Q: What surface of the target does this antibody Fv cover?

A: The target is a helix-turn-helix domain-containing protein from Escherichia, and the Fv lies across a group of its strands and the neighbouring helices. None of these binders has been made or assayed, so structures and binding effects alike are predictions.

Q: Here are the sequences, each chain numbered sequentially, with HC for the heavy chain and LC for the light.

Target: MKFVTVLLPEYNIEVCLPIKINLTVAEMVILELLLQGKDVSEIATYRQKSPKTISSQKLQLYKKLGIKNDILFWREVILRYNIMISCLPKANITNNIF

Starting Fv: VH: QVQLQESGPGLVKPSETLSLTCTVSGFIISKLNFHWVRQAPGKGLEWLGVINNDGTTKYNTPFTSRLTISVDTSKNQFSLKLSSVTAADTAVYYCARENLNEFGHWGQGTLVTVSS VL: EIVLTQSPDFQSVTPKEKVTITCRASQSVDSNLHWYQQKPDQSPKLLIKHITLRESGIPSRFSGSGSGTDFTLTINSLEAEDAATYYCQQSDEYPWTFGQGTKLEIK

Predicted starting complex, target first:
């Protein structure tokens, strides 16, 4: 079993998604970026690919994962795949006061 | 932030057993794969071995007779034991967490010196 | 066991120049080739995973390329903070192995 992990610093959490299905490197990267909350346009910019290419890769990924559409993505990630969420320790920071 | 912290004695006598512990924050250690990597002073990185989420281990060939990696899930820790050490085992020892077959998170490293 | 050979072992470079570091594998490692940066007295830091994929937070001046047995890390306008030792690493088969390292220094 493989695990895809993503840091979500705005919430001070890490998510960890267990995956038993064989994914290509491109598909795993798409999944990682989707877990970060990026849309197709943002992923296309990050990957230096057309939005059409990214849309196609996302549809292939969804077929492999049994996810019907974007609306159901997080439902399936939470319920079918049992994504794990961990709260990160707070950093010891001397804040700028004021 | 995901944190890994190595701990253990910084000085070990020759022929004795080097024993290190990595404490993992965040996820339960039984869910992820964790590795030990070392670096002798002024030298490159050397992979030692892994403990997988299913409890299986793999060790680098020169260490198969001396190395044991184990897990204590109750403490969220995994450990390295390296027996019959010599001066050649003096190194900084890192624990590292695997994501998609790469090391995205590393501990700070701990120097272990093998000396009389 | 897969041997990774980096070139050069050492390079002294001027800021703003393009730097190219190569990694040659003794057999195909498919896409399981990664690049790390290590500054003095620090842990290694993942730069590029799976040949070309920049890790989050890594500046765009770092890029990776290659296939099969021949791989390249490029720094496309060196900055002073990039002075470090760079390692390639394969995860195609056990034992996992690192290249011997390439040390970059600022002229």
């Amino acid at each position: 079993m493989k695990f895809v992990t993503v840091l979500l610093p705005e919430y001070n959490i890490e998510v960890c998604l267990p995956i038993k299905i064989n994914l290509t490197v491109a598909e795993m990267v798409i999944l990682e970026l989707l877990l970060q909350g990026k849309d197709v346009s943002e992923i296309a910019t990050y990957r230096q690919k057309s939005p059409k290419t990214i849309s196609s890769q996302k549809l292939q990924l969804y077929k492999k994962l049994g996810i019907k559409n974007d609306i159901l993505f997080w439902r399936e990630v939470i319920l079918r795949y049992n994504i794990m969420i961990s709260c990160l320790p707070k950093a010891n920071i001397t804040n700028n006061i004021f | 932030q995901v944190q890994l912290q190595e701990s253990g004695p910084g000085l070990v006598k020759p022929s004795e057993t080097l024993s290190l512990t990595c404490t993992v924050s965040g996820f339960i250690i039984s869910k992820l794969n964790f590795h030990w990597v070392r670096q002798a002073p002024g030298k490159g990185l050397e992979w030692l071995g892994v403990i997988n989420n299913d409890g299986t281990t793999k060790y680098n060939t020169p260490f198969t007779s001396r190395l044991t990696i184990s897990v204590d899930t109750s403490k969220n820790q995994f450990s390295l034991k390296l027996s019959s050490v010599t001066a050649a085992d003096t190194a900084v020892y890192y624990c590292a967490r695997e994501n998609l077959n790469e090391f995205g998170h590393w501990g700070q490293g701990t120097l272990v010196t093998v000396s009389s | 066991e897969i041997v990774l050979t980096q070139s050069p072992d050492f390079q002294s470079v001027t800021p703003k120049e393009k730097v190219t570091i190569t990694c040659r594998a003794s057999q195909s490692v498919d896409s399981n080739l990664h690049w790390y940066q290590q500054k003095p007295d620090q842990s290694p830091k993942l730069l590029i995973k799976h040949i070309t994929l920049r890790e989050s937070g890594i500046p765009s001046r770092f890029s990776g390329s290659g296939s099969g047995t021949d791989f390249t890390l490029t720094i496309n306008s060196l900055e002073a903070e990039d002075a470090a030792t760079y390692y390639c690493q394969q995860s195609d088969e056990y034992p996992w192995t690192f290249g011997q390292g390439t040390k970059l220094e600022i002229k």

What does HC N53→E do?

A: It is predicted to be deleterious. This CDR-H2 asparagine rests against target F3. With glutamate the complex cannot be modelled reliably, so a poor match between charge and aromatic ring is only a possible cause.

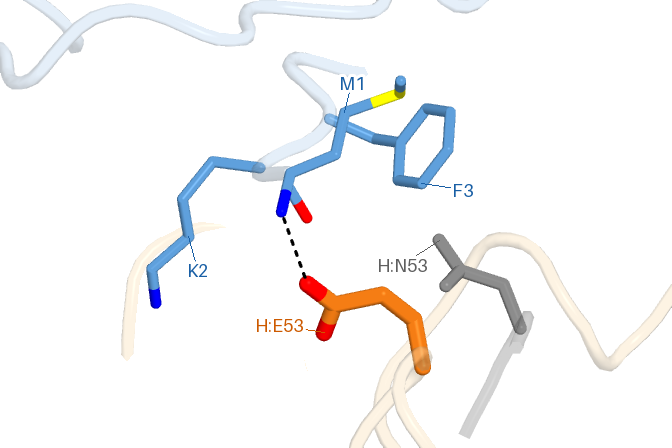
HC N53→E near target M1, K2 and F3, with the old side chain gray, the new one orange and target residues blue. Here and below, any dashes link polar atoms that lie close in one sampled model; only those that persist from model to model count as bonds in the text.

Q: And HC F27→G?

A: Predicted binding is reduced. The CDR-H1 ring lies across target strand residues E14, V15, C16, M84, I85 and S86. Glycine has no side chain to cover that patch, which may be why the candidate finds no dependable placement.

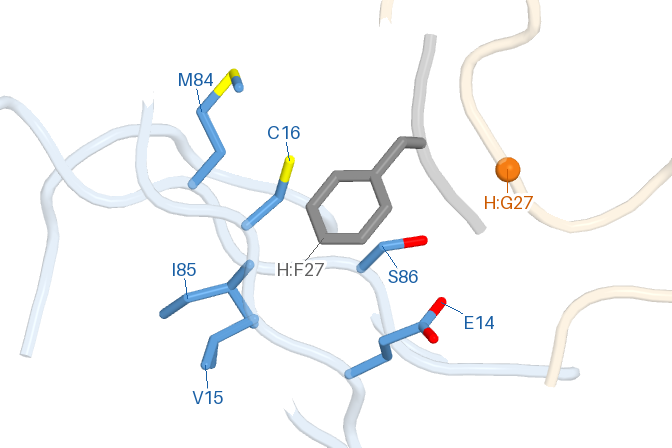
HC F27→G with target E14, V15, C16, M84, I85 and S86.

Q: What about its neighbour, HC G26→N?

A: It underperforms in silico. The glycine only grazes target S86, and the asparagine candidate's position is uncertain. The loop may need glycine's backbone freedom, but the contacts don't settle it.

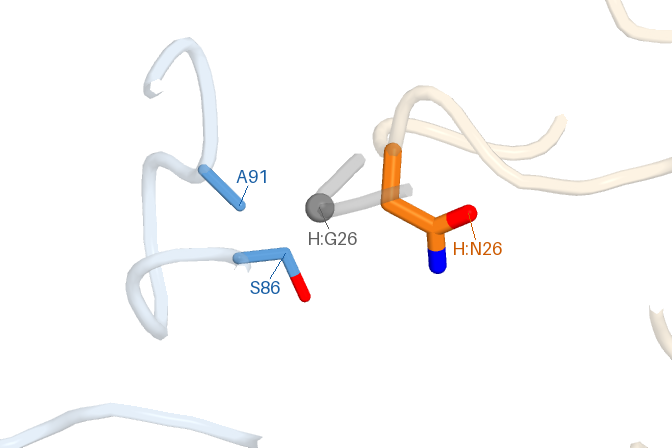
HC G26→N beside target S86 and A91.

Q: How does HC L32→F fare?

A: It is inferior by the score. The CDR-H1 leucine sits against target F3 and T5. A rigid ring may be too bulky there, though no trustworthy structure emerges to show it.

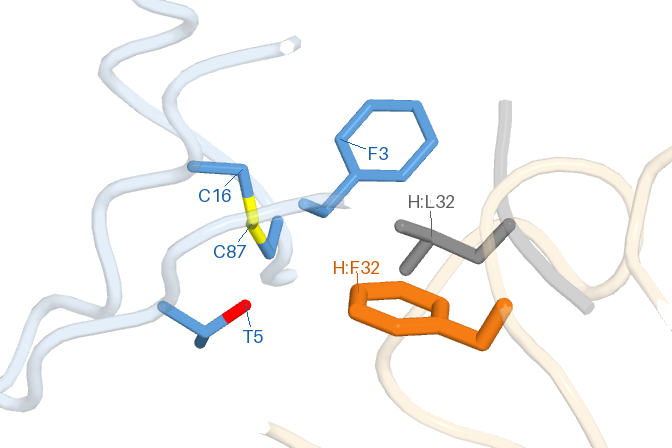
HC L32→F with target F3, T5, C16 and C87.

Q: And HC L100→I?

A: Predicted binding is greatly improved, and this becomes the parent sequence. In CDR-H3, leucine contacts target V4 and M28; isoleucine keeps both and adds V29 and E32 on the helix. Branching nearer the backbone seems to fit this meeting of strand and helix better. Elsewhere, LC T52 gains contact with target Q48, while LC L53 leaves target V29.

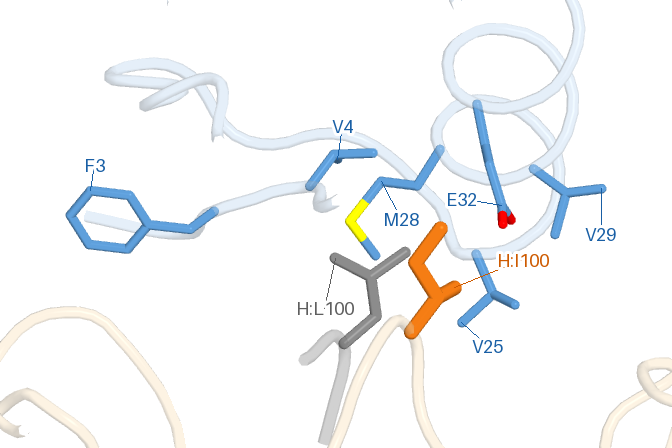
HC L100→I among target F3, V4, V25, M28, V29 and E32.

Q: What comes of HC K31→F?

A: It is predicted to be neutral, so the lysine stays. Either side chain at this CDR-H1 position lies against target F3 and M84, and the ring finds no new partner. HC F27 also loses touch with target I85.

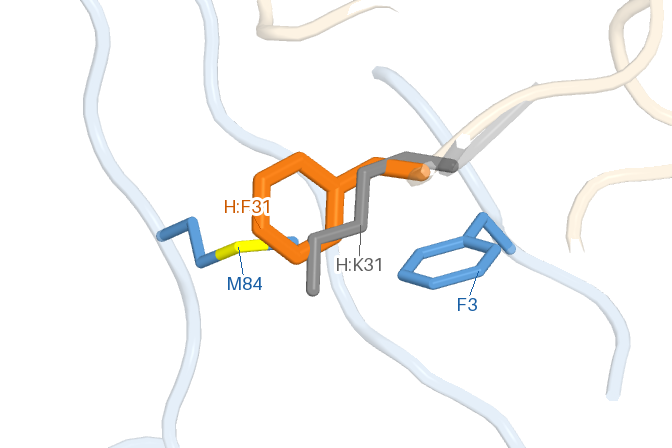
HC K31→F beside target F3 and M84.

Q: And LC L53→W?

A: The candidate underperforms badly in silico. In the parent sequence, this CDR-L2 leucine meets target L33, Y46 and R47. Tryptophan keeps those and adds V29, but LC T52 loses target Q48. The large ring may displace the loop, at a cost not offset by HC E102 moving away from the like charge of target E32.

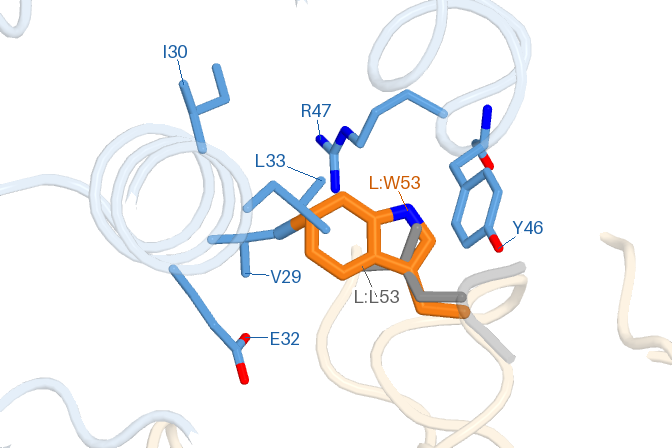
LC L53→W with target V29, I30, E32, L33, Y46 and R47.

Q: What about LC L53→I?

A: It is superior by the score and joins HC I100 in the parent sequence. Isoleucine holds target Y46 and R47 but drops L33 in this model, so added contact doesn't explain the gain. A compact, β-branched shape may simply suit the loop.

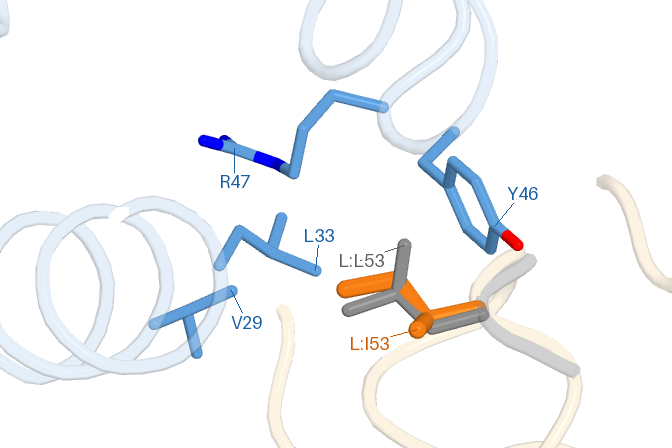
LC L53→I with target V29, L33, Y46 and R47.

Q: How does HC F34→L do?

A: Predicted binding is essentially unchanged, and the substitution is not kept. Neither residue at this CDR-H1 position makes lasting contact with the target. Nearby HC L32 loses target T5 at no evident cost.

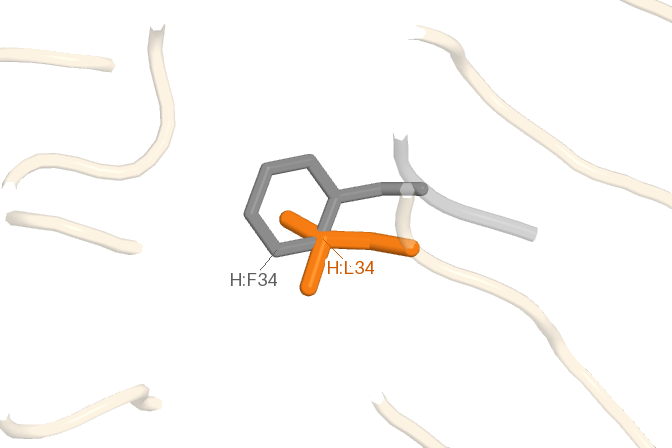
HC F34→L, with no target residue close enough to draw.

Q: And HC F27→M?

A: The two are about level by the score, so phenylalanine remains. Methionine retains target E14, C16 and S86 while giving up V15 and M84. Taken with the glycine result, this suggests that the position needs hydrophobic bulk, though not necessarily a ring.

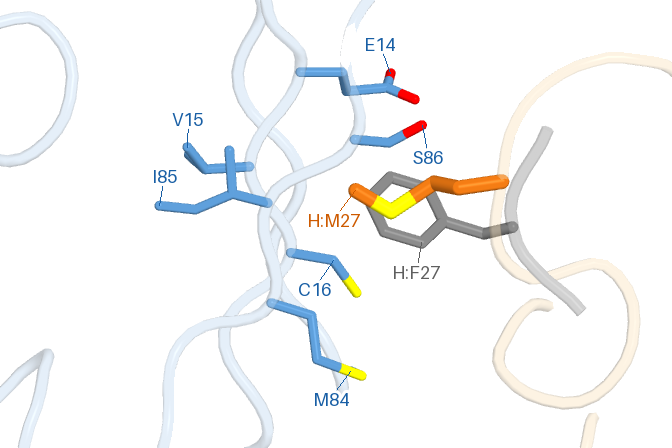
HC F27→M with target E14, V15, C16, M84, I85 and S86.

Q: What happens with HC I100→L in the present parent sequence?

A: It is predicted to be strongly deleterious, and isoleucine stays. Leucine keeps target M28, V29 and E32 but loses V4. The light chain shifts too: LC I53 trades target Y46 for V29, and LC H50 picks up target V25. In neither background does leucine reach target V4 and E32 together, as isoleucine does, which may account for the gap.

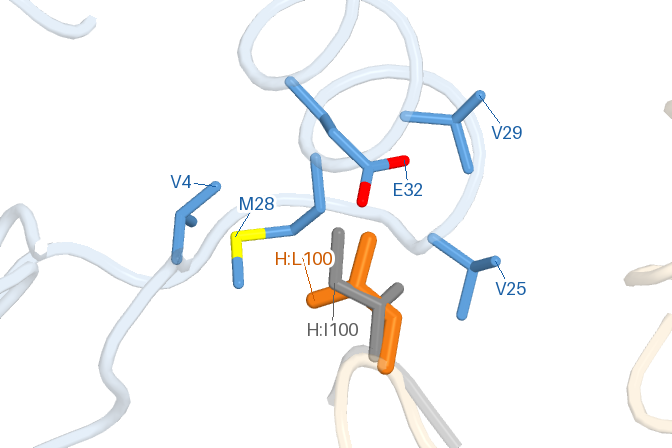
HC I100→L among target V4, V25, M28, V29 and E32.

Q: And LC R54→K?

A: It performs about equally in silico and is not carried forward. Both residues only brush target Y46 from CDR-L2, and both are positive, so little changes at the interface.

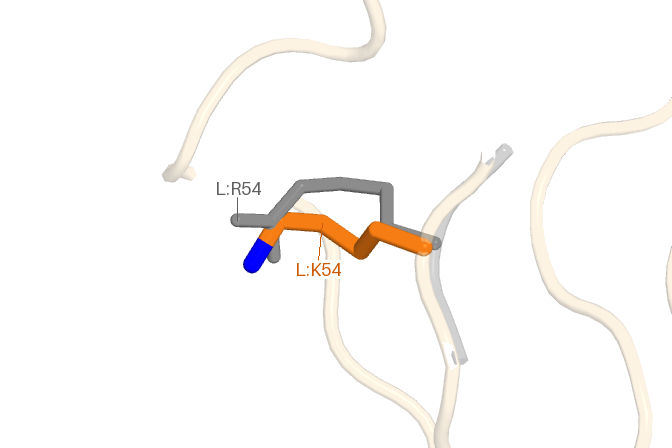
LC R54→K, with no target residue near enough to be shown.

Q: What about HC K31→E + LC S31→E?

A: The pair is predicted to be beneficial, and both enter the parent sequence. In CDR-L1, the serine hardly reaches target V25, whereas glutamate forms a salt bridge with target R47. HC E31 keeps target M84 but releases F3, which HC N33 now contacts, and HC L32 loses target T5. The salt bridge is a plausible contributor, but neither substitution appears alone, so the credit cannot be divided.

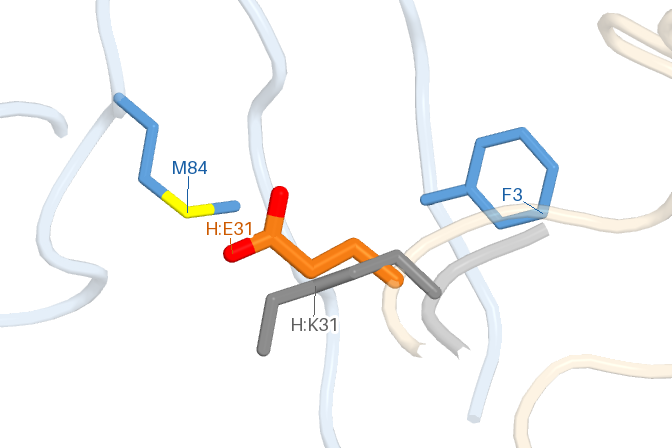
HC K31→E beside target F3 and M84.

Q: And HC N53→F + LC S56→R?

A: Predicted binding is reduced, so neither is kept. HC N53 by now touches target M1 and hydrogen-bonds to its backbone; phenylalanine lies against M1 and F3 but cannot make that bond. In CDR-L2, LC S56 has no stable partner, while arginine bonds to the backbone of target L7 and leans on P9. Target F3 also passes from HC N33 to HC E31, and HC L32 regains target T5. The lost hydrogen bond may outweigh the additions, but either substitution could be responsible.

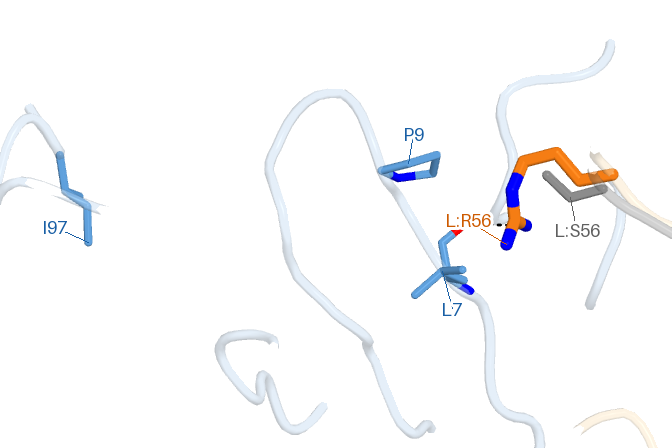
LC S56→R with target L7, P9 and I97.

Q: How does HC N99→L fare?

A: It is far inferior by the score. This CDR-H3 asparagine nestles against target T5, hydrogen-bonding to its backbone and side chain and to target E32. Leucine is similar in size but has no amide, and only skims T5. HC F27 also loses target V15 and M84, and HC N33 loses target F3, suggesting that those bonds help seat CDR-H1 as well.

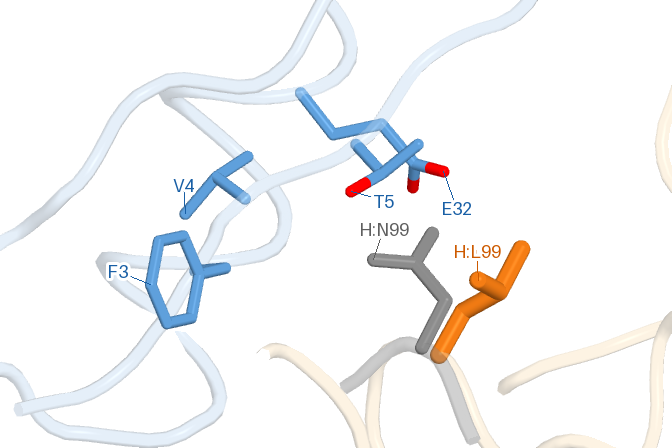
HC N99→L with target F3, V4, T5 and E32.

Q: Which candidate ranks highest overall?

A: The one carrying HC K31→E + HC L100→I + LC S31→E + LC L53→I. It far outperforms the starting Fv in silico, and its interface is modelled with confidence.

Final Fv: VH: QVQLQESGPGLVKPSETLSLTCTVSGFIISELNFHWVRQAPGKGLEWLGVINNDGTTKYNTPFTSRLTISVDTSKNQFSLKLSSVTAADTAVYYCARENINEFGHWGQGTLVTVSS VL: EIVLTQSPDFQSVTPKEKVTITCRASQSVDENLHWYQQKPDQSPKLLIKHITIRESGIPSRFSGSGSGTDFTLTINSLEAEDAATYYCQQSDEYPWTFGQGTKLEIK

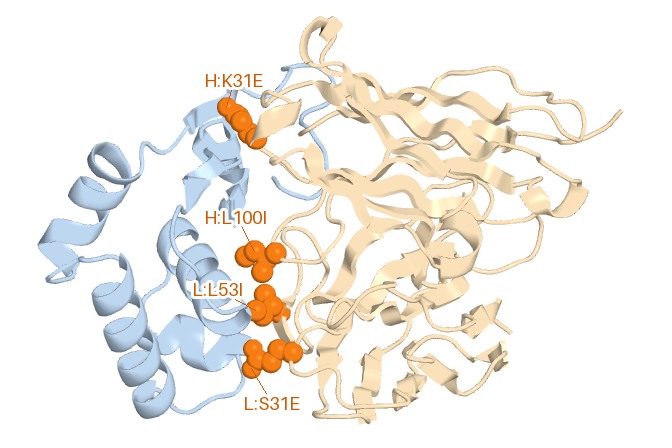
The whole final complex, with the target pale blue, the binder pale orange and side chains that differ from the start as orange spheres.

Q: So what does this target want from a binder?

A: In CDR-H3, the predictions favor isoleucine at HC 100, spanning target V4, M28, V29 and E32, beside a hydrogen-bonding asparagine at HC 99 for target T5 and E32. They favor a large hydrophobic residue, phenylalanine or methionine, at HC 27 over the strands, and a compact isoleucine at LC 53 against target Y46 and R47.

Salt bridges surround these contacts in the final model: HC R97 with target E14, LC K49 with target E32, and LC E31 with target R47. The first two are never varied, and LC E31 is assessed only together with HC E31.

The predictions disfavor leucine at HC 99 or 100, glycine at HC 27, asparagine at HC 26, glutamate at HC 53, phenylalanine at HC 32 and tryptophan at LC 53. On this surface, side-chain shape and well-placed polar groups appear to matter more than touching additional residues.